# Designing a nanobody against the ferredoxin AndAb

The target is AndAb, the ferredoxin subunit of anthranilate 1,2-dioxygenase from Aquincola. The binding site combines loop residues, strands and short helical stretches, and mixes acidic, basic and hydrophobic side chains.

Target sequence: MKEPTMSQWQDVGDTAAFQEDEPRAVTVAGEPVAVVRQGDEFFAVHDICTHEVARLSEGFVEDGCIECPLHQGLFDLRTGQARKAPCVTPVRVYKTRVQGGRLEVQAP

The binder is a nanobody of 124 residues, with binding loops called CDR1, CDR2 and CDR3.

Starting design: QVKLEESGGGSVQTGGSLRLTCAASGRLPSGSGMGWFRQAPGKEREFVSGIFPSGIIIGYADSVKGRFTISRDNAKNTVDLQMNSLKPEDTAIYYCAAFRLRRGNIENPEIDYWGQGTQVTVSS

Numbering is sequential along each chain and follows no antibody scheme. Every effect comes from a model's assessment of the interface, so structures and outcomes alike are computed, not measured. Each variant is made from, and compared with, the current lead: the best design so far. All edits are to the binder.

## CDR2 and CDR3 around the target's P69

What happens with F to H at position 52, I to Y at position 57 and R to N at position 100? In CDR2, F52 rests against the target's E58, and I57 against its P69 and L70. R100, in CDR3, only brushes the target's P23, S57, G59 and F60.

Prediction: The variant is less likely to bind, by the model, and has no reliable pose. More polar side chains may suit the hydrophobic P69 and L70 poorly, but no single edit can be blamed.

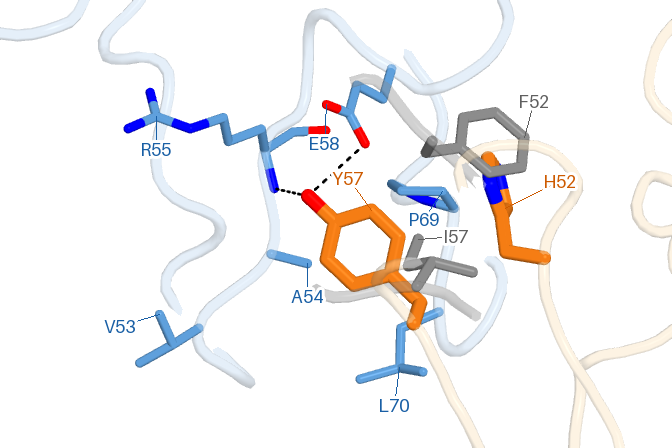
I to Y at position 57 and F to H at position 52 near the target's E58, P69 and L70, with old side chains gray, new ones orange and target residues blue. In every panel, a dashed line is a polar contact in that particular model; the text goes by what most predictions agree on, which may be fewer bonds.

How does CDR3 respond to R to G at position 100, L to A at position 101 and R to I at position 102? R100 grazes the target, L101 lies on its P69, and R102 lies on its F60 while forming a salt bridge with its E62.

Prediction: By the model, binding becomes less likely, and the starting design remains the current lead. No dependable pose emerges. Together the edits remove side-chain bulk and positive charge, either of which could matter on this partly acidic surface.

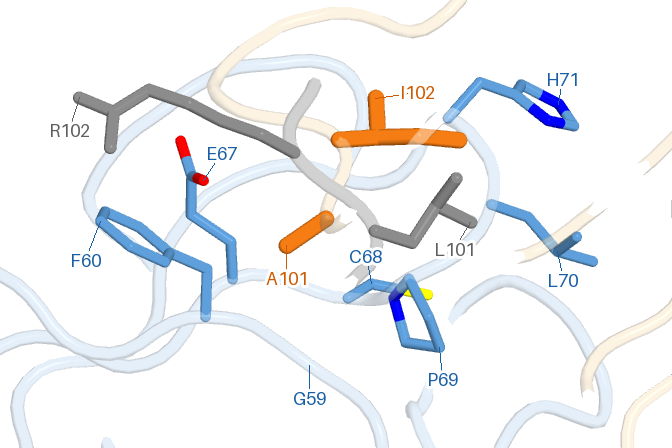
R to I at position 102 and L to A at position 101, with the target's F60, E67 and P69.

What about L to I at position 101 alone? The leucine sits against the target's P69.

Prediction: This variant is far more likely to bind, by the model, and becomes the current lead. I101 itself only skims the target's F60 and P69. Elsewhere, the backbone of the binder's S30 gains a hydrogen bond to the target's E22, and the binder's F52 settles onto P69 and L70 as its I57 leaves P69. Isoleucine branches closer to the backbone than leucine, which may let the loops seat differently.

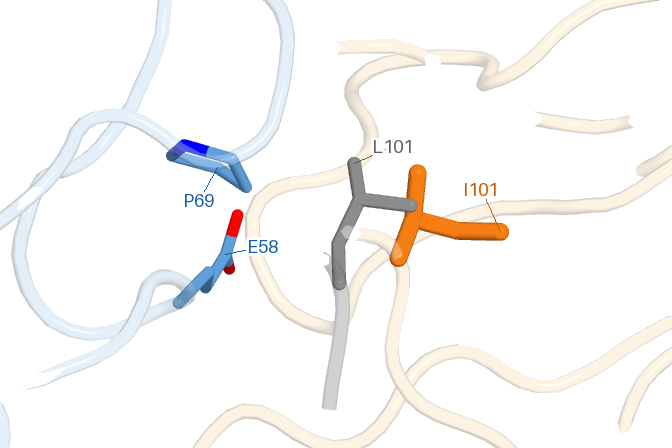
L to I at position 101, beside the target's E58 and P69.

What follows from F to Y at position 52? The phenylalanine now contacts the target's E58, P69 and L70.

Prediction: The model rates binding as far less likely and cannot place the nanobody with confidence. Tyrosine adds only a hydroxyl, but at the tip of the ring it may crowd the target or be buried without a partner.

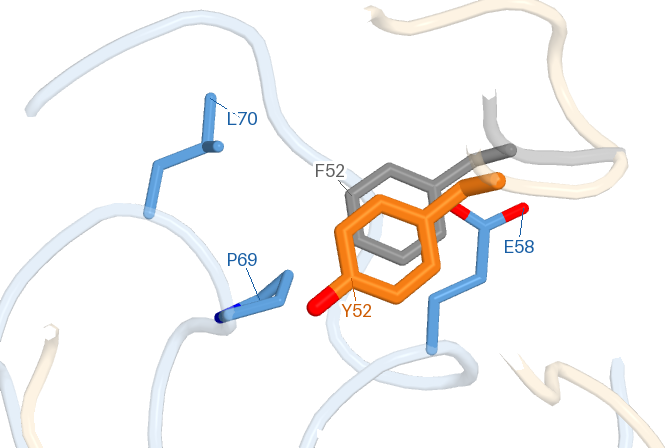
F to Y at position 52, with the target's E58, P69 and L70.

What is the effect of G to F at position 104? This CDR3 glycine shares a backbone-to-backbone hydrogen bond with the target's P69.

Prediction: By the model, the variant is much less likely to bind. Its pose is uncertain. Such a close backbone approach may leave no room for a ring, or may need a bend that glycine adopts most easily.

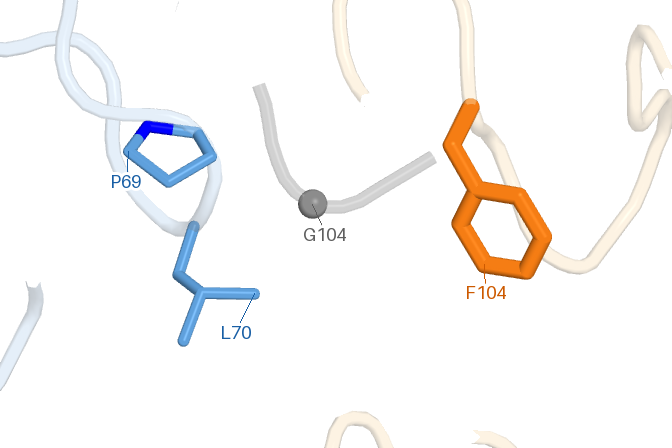
G to F at position 104, laid onto the earlier design's pose beside the target's P69 and L70.

## The target's acidic residues: E22, E58, E62 and E67

What does S to R at position 30 do in CDR1? The serine lies against the target's E22, hydrogen bonds to it through its own backbone, and also bonds to the backbone of the target's P23.

Prediction: Binding is less likely, by the model. R30 leans on E22 and the target's R24, but the serine's hydrogen bonds are gone, and the binder's P53 loses its contact with the target's E58. Arginine might seem a natural partner for E22, yet its charge ends up near R24, which probably repels it.

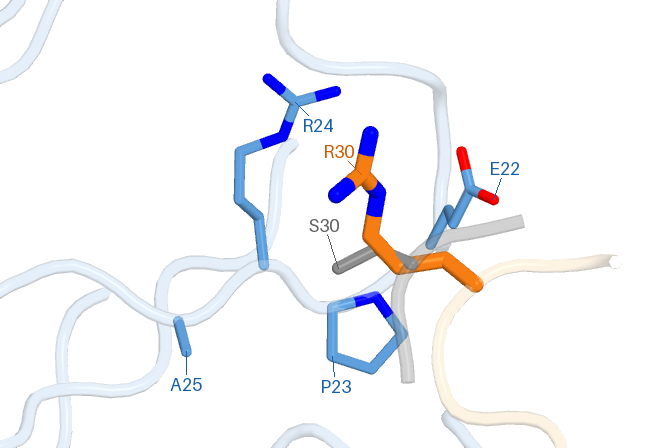
S to R at position 30, with the target's E22, P23, R24 and A25.

How does S to T at position 54 fare? This CDR2 serine hydrogen bonds to the target's E58 through both backbone and side chain.

Prediction: The threonine variant is far less likely to bind, by the model, and lacks a trustworthy pose. The hydroxyl is still there, so the added methyl group may crowd the site or turn the hydroxyl away from E58.

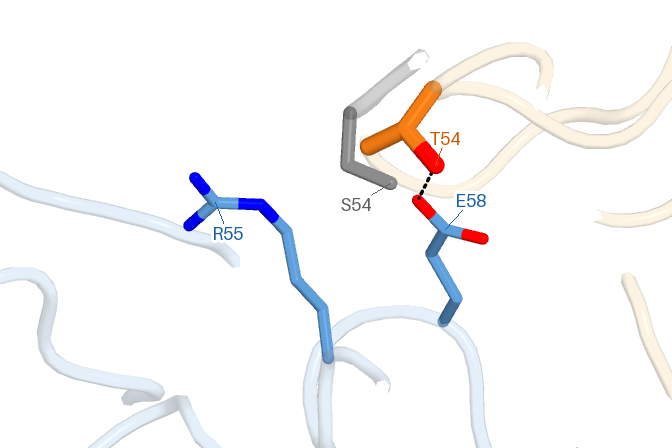
S to T at position 54, near the target's R55 and E58.

What comes of G to A at position 33, F to T at position 52 and R to K at position 102? G33, in CDR1, has no lasting contact with the target. F52 covers the target's E58, P69 and L70, while R102 rests on its F60 and forms salt bridges with its E62 and E67.

Prediction: By the model, this combination is more likely to bind, so it takes over as the current lead with all three edits. A33 still has no steady contact, T52 hydrogen bonds to E58, and K102 keeps F60 without the salt bridges. The binder's I57 now packs against P69 and L70, and its I101 against P69. A small polar residue at 52 may satisfy E58 while leaving room for the isoleucines, though no edit is tested alone.

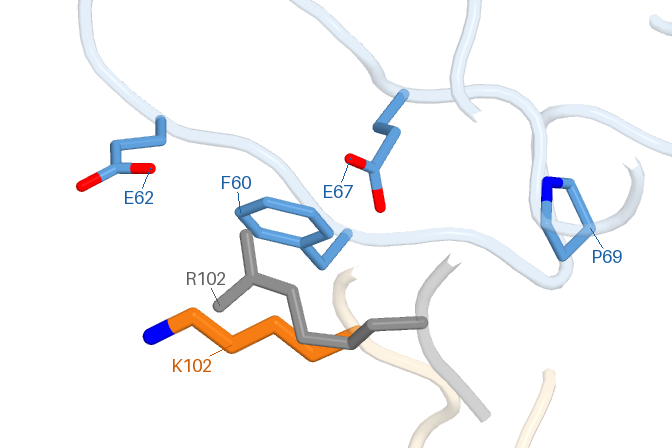
R to K at position 102, with the target's F60, E62, E67 and P69.

Where does K to M at position 102 lead? The lysine lies against the target's F60.

Prediction: The model judges this variant less likely to bind. M102 also lies against F60, so the contacts do not explain the drop. Lysine's charge may help from a distance, given the target's nearby E62 and E67.

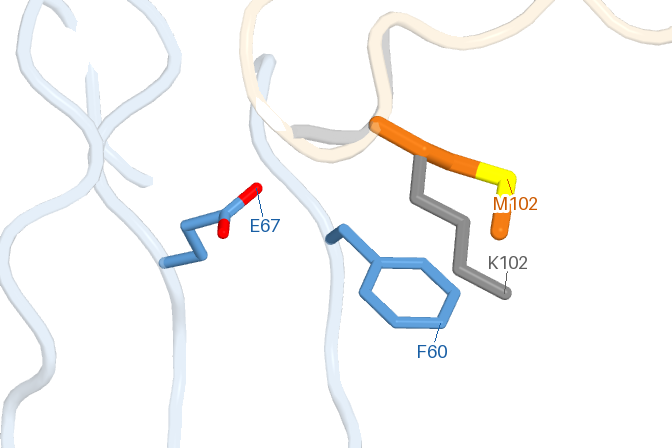
K to M at position 102, beside the target's F60 and E67.

## CDR1 and its neighboring loops, from the target's E22 to F60

What happens with P to F at position 29? This CDR1 proline sits against the target's E22.

Prediction: Binding is much less likely, by the model, and no clear pose is found. Proline restricts the backbone and may hold CDR1 in shape, while a large aromatic ring may fit poorly beside the glutamate.

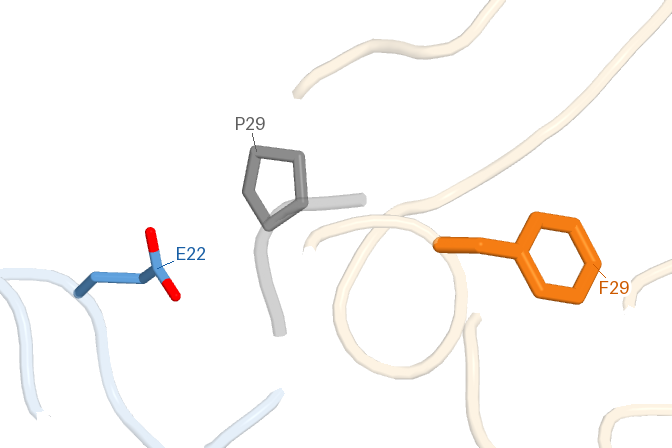
P to F at position 29, laid onto the earlier design's pose next to the target's E22.

How about S to M at position 54? The serine's backbone and hydroxyl both bond to the target's E58.

Prediction: By the model, the variant is far less likely to bind. It cannot be placed reliably. Methionine is longer and has no hydrogen bond donor in its side chain, so it probably adds bulk while giving up part of the hold on E58.

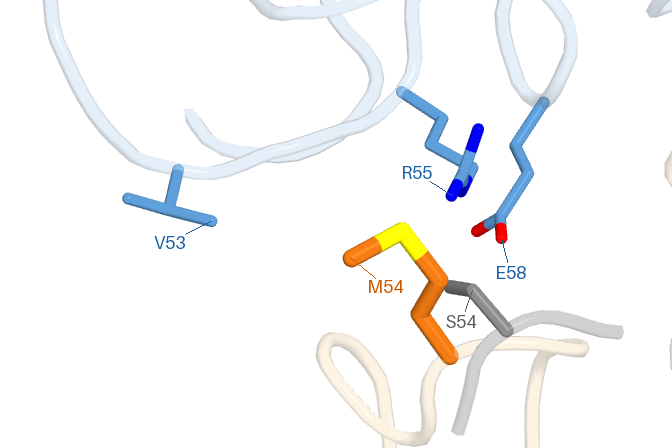
S to M at position 54, with the target's V53, R55 and E58.

What results from S to A at position 30, G to S at position 31 and R to M at position 100? S30 hydrogen bonds with the target's E22 and P23 and touches its R24, while G31 grazes its S57 and E58. R100 now bonds to the backbone of the target's S57 and G59 and lies along G59 and F60.

Prediction: The chance of binding falls sharply, by the model, and the pose is unresolved. Neither alanine nor methionine can supply the side-chain hydrogen bonds it replaces, a plausible cause, though the three edits cannot be separated.

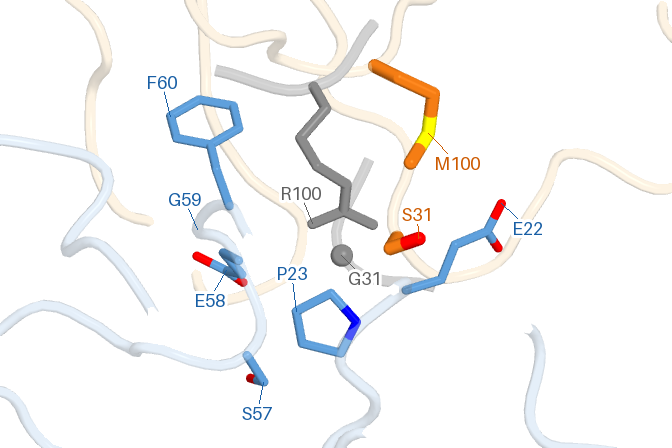
R to M at position 100 and G to S at position 31, with the target's E22, P23 and S57 through F60.

What does P to Y at position 53 change? This CDR2 proline presses against the target's E58.

Prediction: The model makes this variant far less likely to bind. Y53 hardly reaches E58, and the binder's I56 gains the target's L70 but loses its V53. In CDR1, R27 loses a salt bridge to the target's E22, and S30 its bond to the P23 backbone. Losses so far from the edit suggest that the whole nanobody shifts.

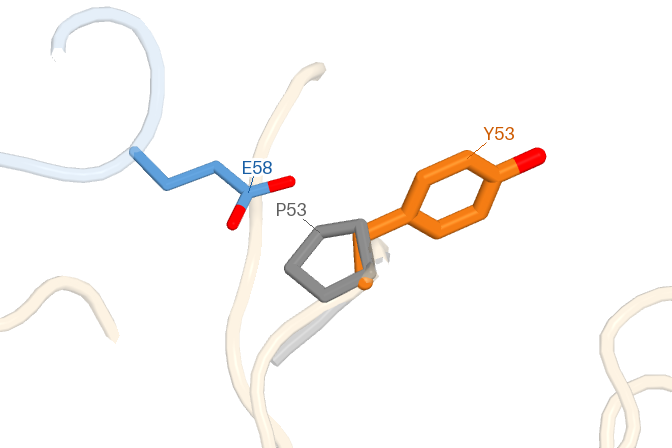
P to Y at position 53, beside the target's E58.

## The target's E58 and its surroundings

How does the design respond to S to N at position 54? Here the serine hydroxyl joins the backbone in bonding to the target's E58.

Prediction: This variant, too, is much less likely to bind, by the model. No convincing pose appears. Asparagine can donate hydrogen bonds, but its larger amide may not fit the geometry that serine does.

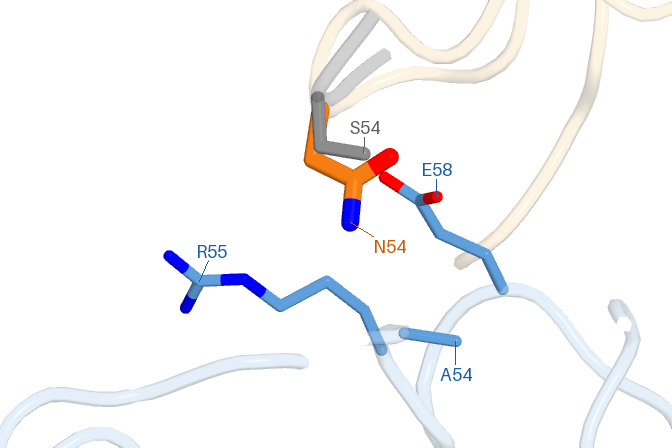
S to N at position 54, laid onto the earlier design's pose near the target's A54, R55 and E58.

What about S to L at position 54, I to L at position 101 and K to H at position 102? S54 bonds to the target's E58, I101 rests on its P69, and K102 on its F60.

Prediction: By the model, binding is far less likely, with no settled pose. The variant removes the serine hydroxyl, reverses the earlier gain at 101 and weakens the positive charge at 102. Each is a plausible cost, but their shares are unknown.

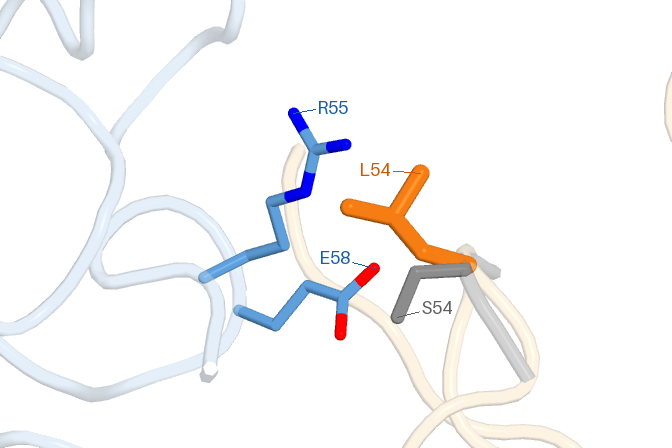
S to L at position 54, laid onto the earlier design's pose with the target's R55 and E58.

What follows from R to K at position 27, G to S at position 31 and G to T at position 104? R27 forms a salt bridge with the target's E22, close to the like charge of its R24. G31 lightly touches the target's S57 and E58, and G104 now just skims its E67, P69 and Q72.

Prediction: The model finds the variant far less likely to bind and leaves its pose in doubt. Lysine keeps the charge but has less reach, and replacing the glycines may crowd or strain the loops. The cause cannot be pinned on one edit.

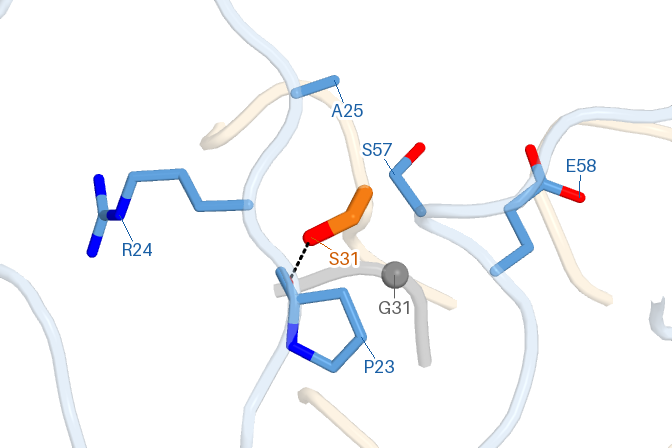
G to S at position 31, with the target's P23, R24, A25, S57 and E58.

What is the effect of S to D at position 54? The serine hydrogen bonds to the target's E58, with the target's R55 nearby.

Prediction: Binding is far less likely, by the model, and there is no firm pose. Aspartate might be expected to pair with R55, but it probably puts a negative charge against E58 where a hydrogen bond donor stood.

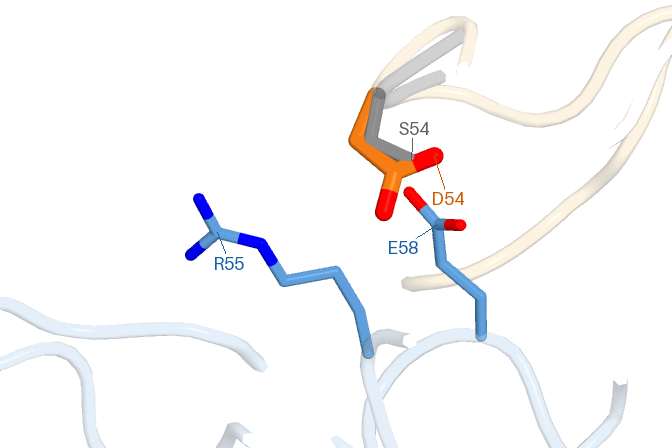
S to D at position 54, laid onto the earlier design's pose beside the target's R55 and E58.

## The whole interface

The best design carries G to A at position 33, F to T at position 52, L to I at position 101 and R to K at position 102. By the model, it is far more likely to bind than the starting design, although its predicted interface is only moderately confident.

Final design: QVKLEESGGGSVQTGGSLRLTCAASGRLPSGSAMGWFRQAPGKEREFVSGITPSGIIIGYADSVKGRFTISRDNAKNTVDLQMNSLKPEDTAIYYCAAFRIKRGNIENPEIDYWGQGTQVTVSS

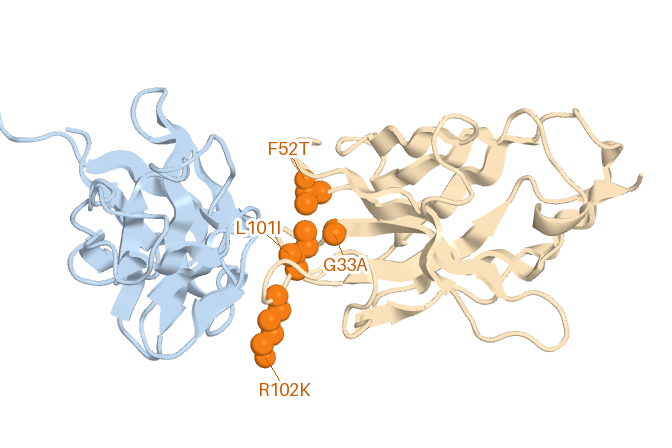
The final complex, with the target pale blue, the binder pale orange and the side chains that differ from the start as orange spheres.

The predictions favor compact residues around the target's E58: hydroxyls at binder positions 52 and 54, with P53 between them. Serine at 54 outperforms every replacement tried, even threonine. At the target's E22 and P23, they favor keeping the binder's P29 and S30, alongside the salt bridge from R27.

Hydrophobic packing comes from the binder's I57 and I101 around the target's P69, with isoleucine preferred to leucine at 101, and from its I56 on the target's V53 to R55. In CDR3, the favored design has long, positive side chains: R100 bonds to the target's S57 and G59 backbone, K102 lies on its F60, and R103 pairs with its E62 and E67.

The predictions argue against aromatic rings at binder positions 29, 53 and 104, tyrosine at 52, arginine at 30 beside the target's R24, an uncharged methionine at 102, and added bulk or negative charge at 54.